The target is an MmcQ/YjbR family DNA-binding protein from the Terrabacteria group.

Target sequence: MVTVEDVREVARRLPRTTEHLIHDRVKFRVGKIVYVAFSRDEETMGFAFPREEREALVASQPTVFHLPGATDLRFAWAQAWLATLDHRQMHELVTDAWRMVVPKRVSAAHVAALPDP

Starting nanobody sequence: QLQLQESGPGLVKPSETLSLTCTVSGGSSGIGFGVWGWIRQPPGKGLEWIGHILGGANTKYNPSLENRVTISVDTSKNQFSLKLSSVTAADTAVYYCARLRLGGRGIHHRGQGTLVTVSS

Backbone model:
Amino acid sequence: MVTVEDVREVARRLPRTTEHLIHDRVKFRVGKIVYVAFSRDEETMGFAFPREEREALVASQPTVFHLPGATDLRFAWAQAWLATLDHRQMHELVTDAWRMVVPKRVSAAHVAALPDP
Amino acid sequence: QLQLQESGPGLVKPSETLSLTCTVSGGSSGIGFGVWGWIRQPPGKGLEWIGHILGGANTKYNPSLENRVTISVDTSKNQFSLKLSSVTAADTAVYYCARLRLGGRGIHHRGQGTLVTVSS
């Protein structure tokens, strides 16, 4: 249901985002840091997500989310099937992935700040 | 349109347990998706994160409070709750339930807040 074009429309509005095509995979980056990437068949979207919380994300909707492959488990990264991902979830995930990779001052205008634990 | 409503007693005696419930309505995904948490603002101070629950199951707490705090969820009622044990006057604050942003600090949406006073 979500397409790469749907994600592009969200990502292109996020400051400092650039789009890249690398080995037939669309990727969105801030500087050198990739925060969203698609599989070659465009069936899955990978996104920056806290490593310690991703198993809970998968458990919450296992038909939507899955862990990355073994080579990517060390990174703060999770994956979703585009066919089952809804547009509101996509918008939140892409925006929050971007927030993880920009300086806090760039993202601060969009939310009330909370102190870190 | 997402709405969050805090409920619970506004006055709690020292050493007792502060107990609040947040009722969530108007969201498309229900409480099983996203980060749902409690924050507070003591008089004259900034916001303090208490803790949150992700996906209805995975909890994280502010380390300064973690031995006194429990956050739980009832997905059938679309509610989540806070228990803070052994309260003192320092726990007097406006308490907010909130939908928190994934992947970073911040409030996506919050309730209007409820004042809880700890007083003998």

Every structure and outcome described here was predicted by computation, and none was measured.

## Trial 1: G55A

G55A, in the binder's CDR2 (numbering runs sequentially along each chain), scored below the starting design. Neither version could be placed reliably on the target, so no contact explains the cost of the added methyl group. The starting design remained the template, the best design so far and the basis for the next trial.

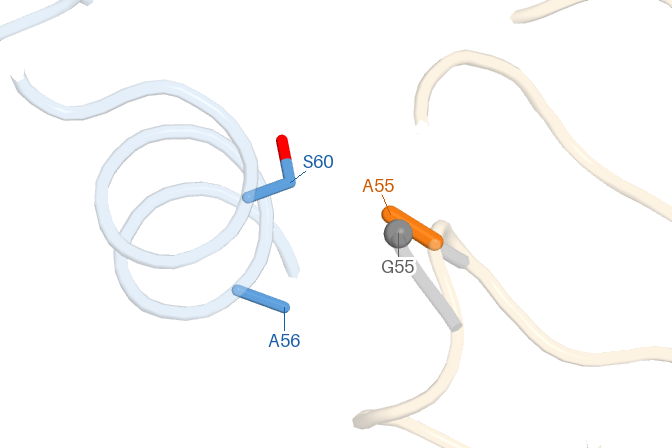
G55A is shown near target Ala56 and Ser60, with the old residue in gray, the new one in orange and the target's residues in blue. In every panel, a dashed line is a polar contact in that particular model; the description keeps to bonds found in a majority of the models.

## Trial 2: L102Y, G106M and I107M

The CDR3 substitutions L102Y, G106M and I107M were together computed to be unfavorable. They gave the loop an aromatic ring and flexible hydrophobic side chains, but the binder's position stayed uncertain, leaving no contacts to interpret. None was kept.

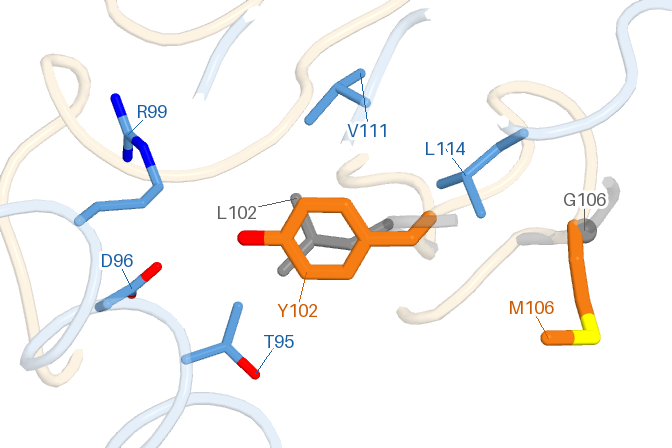
L102Y and G106M are shown with target Thr95, Asp96, Arg99, Val111 and Leu114, with the old binder laid onto the new pose.

## Trial 3: L54V, G104S and G106T

Combining L54V in CDR2 with G104S and G106T in CDR3 gave a design that scored below the template. A shorter hydrophobic side chain and small hydroxyl-bearing residues in place of glycines still produced no dependable binding mode. The set was dropped.

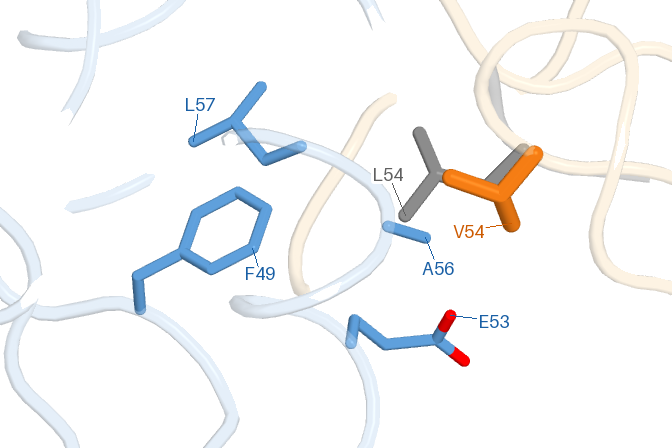
L54V is shown with target Phe49, Glu53, Ala56 and Leu57.

## Trial 4: G103I

With G103I in CDR3, the modelled interaction got stronger. The binder now took up a defined position, with Ile103 lying against target Phe49, Pro50, Asp96 and Met100 and making a backbone hydrogen bond to target Arg99. Glycine had offered no side chain to this largely nonpolar patch. Isoleucine probably supplied an anchor, and its branching close to the backbone may also have steadied the loop. This design became the template.

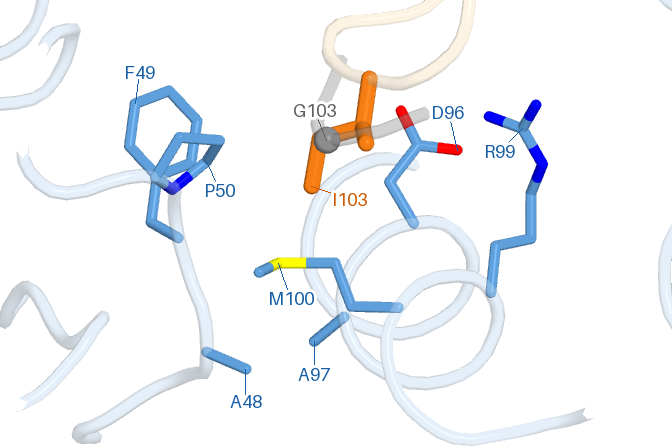
G103I is shown among target residues including Phe49, Pro50, Asp96, Arg99 and Met100.

## Trial 5: K60Y, R105K and G106Y

K60Y in CDR2, together with R105K and G106Y in CDR3, scored far below the template. Binder Lys60 had formed salt bridges with target Glu52 and Glu53. Binder Arg105 had paired with target Asp116 and met target Leu114 through packing and a hydrogen bond between backbones, while Gly106 had only grazed target Arg99, Ala112 and Ala113.

The variant could no longer be placed with confidence and was discarded. Losing a positive charge beside the glutamates, shortening the reach of position 105 or crowding position 106 could each have contributed.

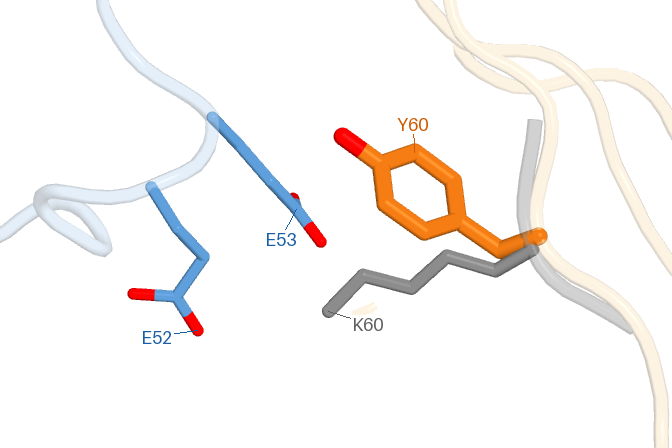
K60Y is shown with target Glu52 and Glu53, with the variant laid onto the earlier design's pose.

## Trial 6: G32L, L54F and G106E

G32L, L54F and G106E, one in each CDR, made the modelled interaction much stronger. Binder Phe54 kept the leucine's contacts with target Glu53 and Ala56 and also reached Leu57, as suits a larger nonpolar side chain. Binder Glu106 turned a marginal contact with target Arg99 into a salt bridge. Binder Leu32 remained peripheral, just brushing target Ser60 and Gln61.

The pose also shifted. Binder Ser29 gained a hydrogen bond to target Asp86 and contact with Gln89, and binder Phe33 left target Gln61 and gained Leu93. The salt bridges from binder Lys60 to target Glu53 and from binder Arg101 to target Asp96 were lost. Phe54 and Glu106 look like the likelier contributors, but this trial could not separate the substitutions. All three entered the template.

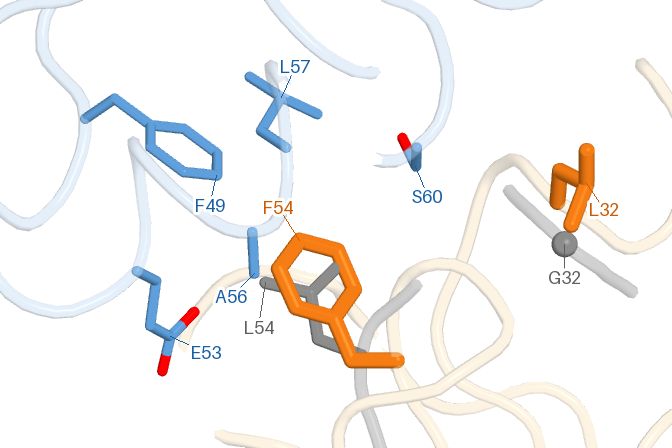
L54F and G32L are shown with target Phe49, Glu53, Ala56, Leu57 and Ser60.

## Trial 7: I31L

I31L in CDR1 scored about level with the template. Neither side chain made lasting contact with the target, which probably explains why the exchange mattered little. The neighboring binder Leu32 gained a backbone hydrogen bond to target Ser60 without evident benefit, and Ile31 was retained.

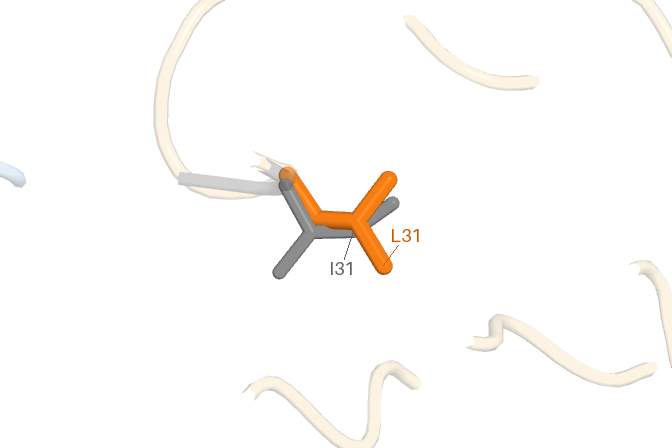
I31L is shown with no target residue close enough to be drawn.

## Trial 8: F33K

F33K in CDR1 was computed to be highly unfavorable. The binder's phenylalanine had nestled against target Leu57, Phe65, Gln89, Glu92 and Leu93, whereas the lysine variant had no reliable pose. Although lysine might have paired with target Glu92, a flexible, charged side chain was presumably a poor replacement for a ring among these nonpolar neighbors. Phe33 stayed.

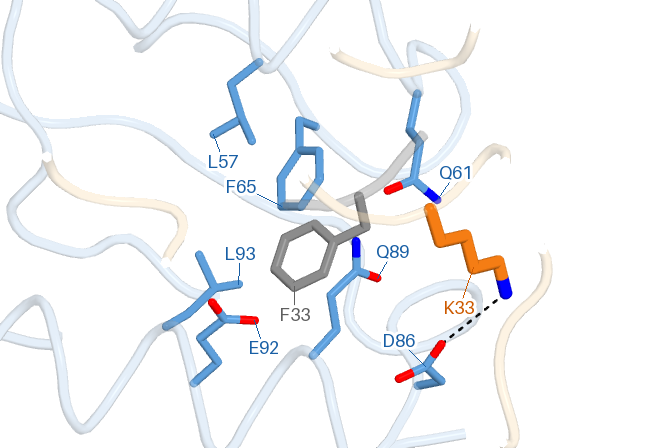
F33K is shown among target residues including Leu57, Phe65, Gln89, Glu92 and Leu93.

## Trial 9: R105T

The modelled interaction got much weaker with R105T in CDR3. In the template's pose, binder Arg105 now formed a salt bridge with target Glu53, while threonine made no consistent contact. A short, neutral side chain apparently lacked the reach and charge this position needed, so the template kept its arginine.

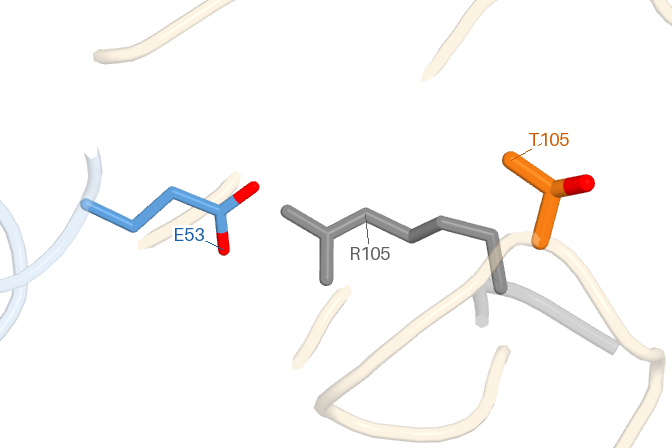
R105T is shown with target Glu53.

## Trial 10: G27F

G27F in CDR1 scored below the template and was not adopted. Glycine had only skimmed target Arg88, and phenylalanine rested against it. Aromatic rings often pair well with arginine, so the contacts do not explain the result. The loop may have depended on glycine's backbone freedom.

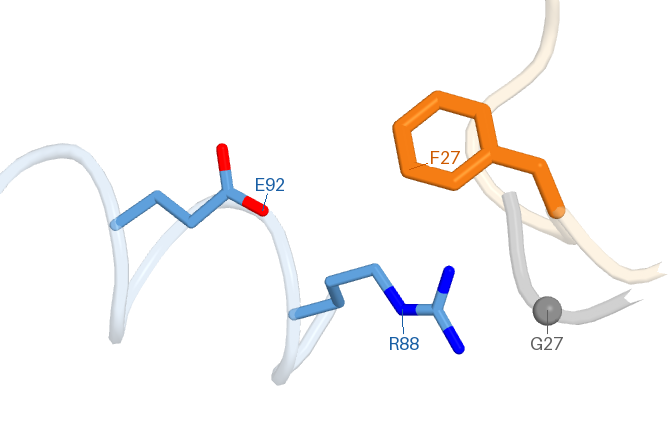
G27F is shown with target Arg88 and Glu92, with the old binder laid onto the new pose.

## Trial 11: L32N, N58S and I103L

Together, L32N, N58S and I103L were computed to be strongly unfavorable. Binder Asn32 stayed at the margin near target Ser60, and position 58 in CDR2 traded packing against target Ala56 for a hydrogen bond to Glu53. Binder Leu103 kept the backbone hydrogen bond to target Arg99 and lay against Arg99 and Met100, but no longer covered Pro50 or Asp96.

Elsewhere, target Glu53 switched its salt bridge from binder Arg105 to Lys60, and binder Ser29 came away from target Gln89. A poorer fit at 103 and the lost Arg105 pairing are plausible causes, though no substitution was isolated. The template was unchanged.

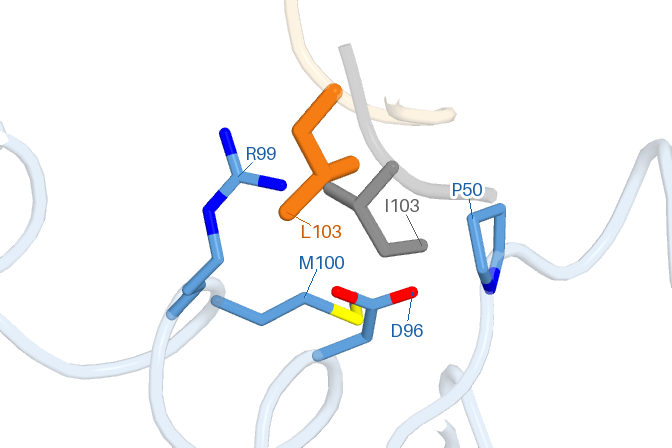
I103L is shown with target Pro50, Asp96, Arg99 and Met100.

## Trial 12: E106I

E106I in CDR3 weakened the modelled interaction. The salt bridge to target Arg99 gave way to packing against Arg99, Ala112 and Ala113, and the binder moved. Its framework residues Leu47 and Trp49 met target Leu114, with Trp49 also reaching Pro117. Meanwhile, binder Ser29 lost target Asp86 and Gln89, and binder Phe33 lost target Leu93. The new nonpolar contacts near the target's C-terminus apparently did not repay the loss of the charge pair and the CDR1 contacts. Glu106 was kept.

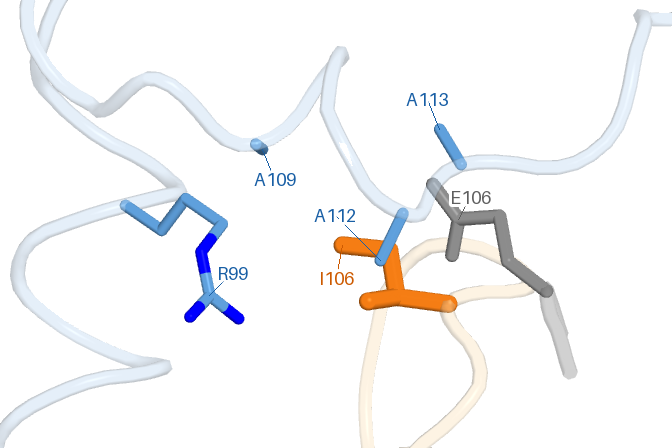
E106I is shown with target Arg99, Ala109, Ala112 and Ala113.

## Trial 13: I103G

I103G, a return to the starting residue, scored far below the template. Isoleucine's contacts with target Pro50, Asp96 and Met100 disappeared, along with the backbone hydrogen bond to Arg99. The binder shifted, bringing its framework Ile39 and Trp49 onto target Leu114 and Trp49 onto Pro117, while binder Ser29 lost target Gln89 and binder Arg105 lost target Glu53. These wider effects suggest that Ile103 helped set the orientation of the whole binder, and it remained in the template.

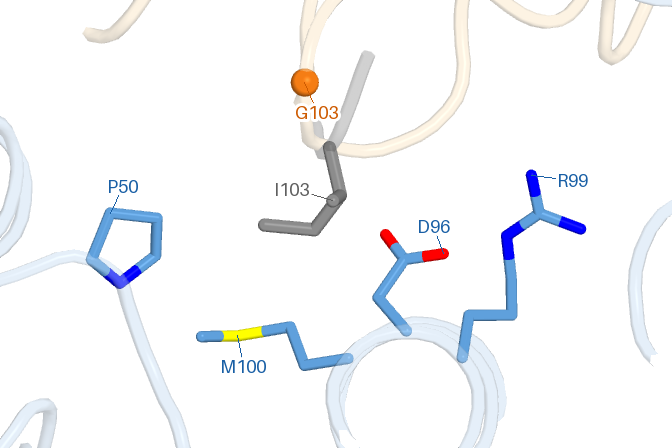
I103G is shown with target Pro50, Asp96, Arg99 and Met100.

## Trial 14: L102I

L102I in CDR3 scored above the template. Leucine had rested against the acidic target Glu92, whereas isoleucine met target Phe49, a more natural partner for a hydrocarbon side chain. Next door, binder Arg101 regained its salt bridge with target Asp96. Because leucine and isoleucine are the same size, the gain probably came from the position of the branch and its effect on the loop. The substitution was carried forward.

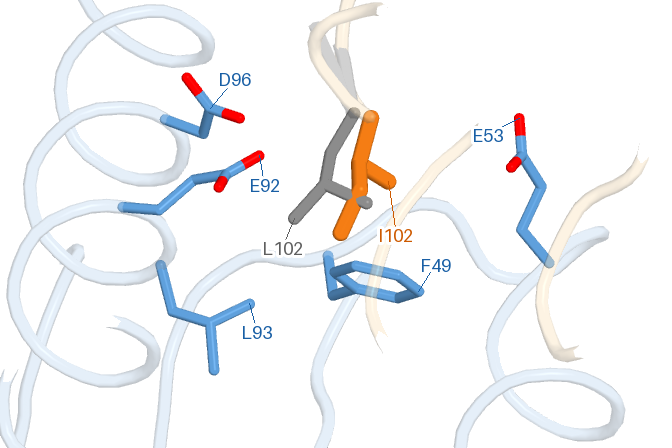
L102I is shown with target Phe49, Glu53, Glu92, Leu93 and Asp96.

## Trial 15: R101Y

R101Y in CDR3 was computed to be unfavorable. Binder Arg101 had paired with target Asp96 while sitting close to the like charge of target Arg99. Tyrosine removed that repulsion and lay against target Arg99, but gave up the salt bridge. The attraction to the aspartate seems to have mattered more, and Arg101 stayed.

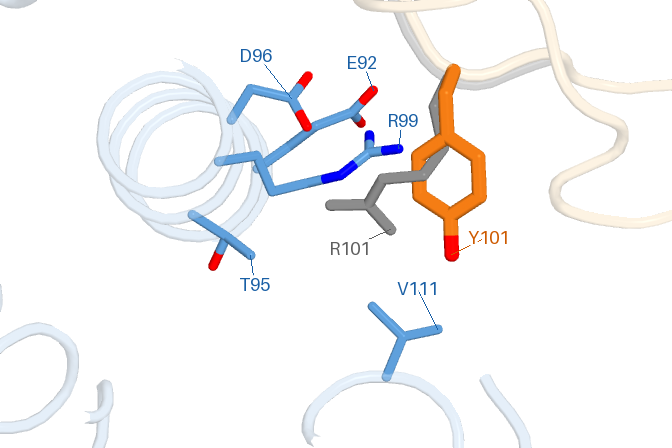
R101Y is shown with target Glu92, Thr95, Asp96, Arg99 and Val111.

## Trial 16: F33V

With F33V in CDR1, the modelled interaction became far weaker. The ring had contacted target Phe65, Gln89, Glu92 and Leu93, and the valine variant had no well-defined placement. Taken with F33K, this suggests that the site needed the size or flat shape of phenylalanine, and that being hydrophobic was not enough. The substitution was discarded.

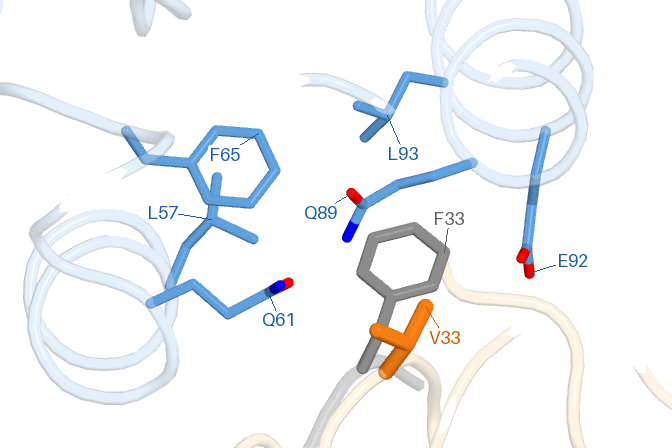
F33V is shown with target Leu57, Gln61, Phe65, Gln89, Glu92 and Leu93.

## Trial 17: L32D, G55A and I102L

The combination of L32D, G55A and I102L scored far below the template. Binder Asp32 made a hydrogen bond to target Gln61, which leucine had only brushed. Binder Ala55 added faint contacts with target Ala56 and Leu57 to glycine's with Ser60. Binder Leu102 left target Phe49 for Glu92 and Asp96, and the salt bridge from binder Arg101 to target Asp96 broke. In CDR1, Ser28 gained target Arg88 while Ser29 lost target Gln89.

Undoing L102I probably accounted for part of the drop, and G55A had been unfavorable in the starting design, but the shares could not be separated. None was kept.

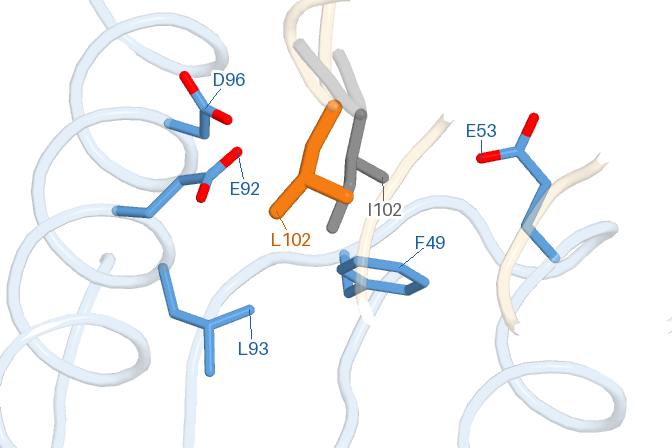
I102L is shown with target Phe49, Glu53, Glu92, Leu93 and Asp96.

## The resulting design and what the predictions favor

The best design was the template from trial 14, carrying G32L, L54F, L102I, G103I and G106E. It scored far above the starting nanobody, and its interface was predicted with confidence.

Final sequence: QLQLQESGPGLVKPSETLSLTCTVSGGSSGILFGVWGWIRQPPGKGLEWIGHIFGGANTKYNPSLENRVTISVDTSKNQFSLKLSSVTAADTAVYYCARLRIIGREIHHRGQGTLVTVSS

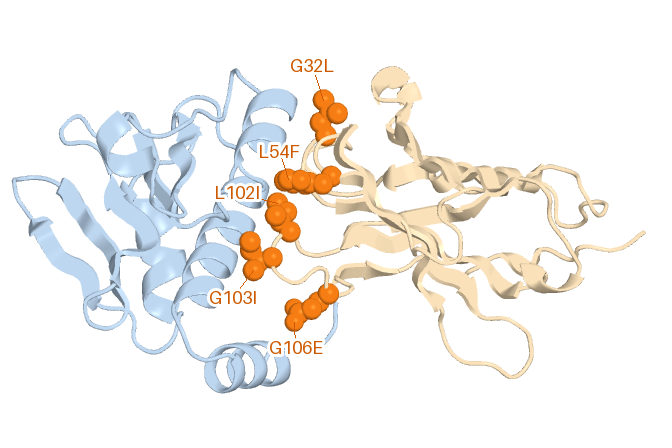
The whole final complex is shown with the target in pale blue, the binder in pale orange and the side chains that differ from the start as orange spheres.

The predictions favored hydrophobic anchors of particular shapes. The clearest were the ring of binder Phe33 against target Phe65 and Leu93, and binder Ile103 against target Pro50 and Met100, with its backbone hydrogen bond to target Arg99. Isoleucine was also preferred to leucine at binder position 102, where it met target Phe49. Binder Phe54 covered target Glu53, Ala56 and Leu57, although its contribution was never tested alone.

Around these anchors, the predictions favored complementary charges: binder Arg101 with target Asp96, binder Arg105 with target Glu53, and binder Glu106 with target Arg99. A neutral replacement was computed to be unfavorable at each. The binder's own Arg99 paired with target Glu92, and its Ser29 hydrogen-bonded to target Asp86, but neither was varied. Glycine was preferred to phenylalanine at binder position 27, where it made a backbone hydrogen bond to target Arg88 in the final model.

The predictions argued against a small or charged residue at binder position 33, removing the side chain at 103, and trading salt bridges for packing. Extra contacts at the rim, or between the framework and the target's C-terminus, did not make up for disturbing the anchors and their neighboring charge pairs.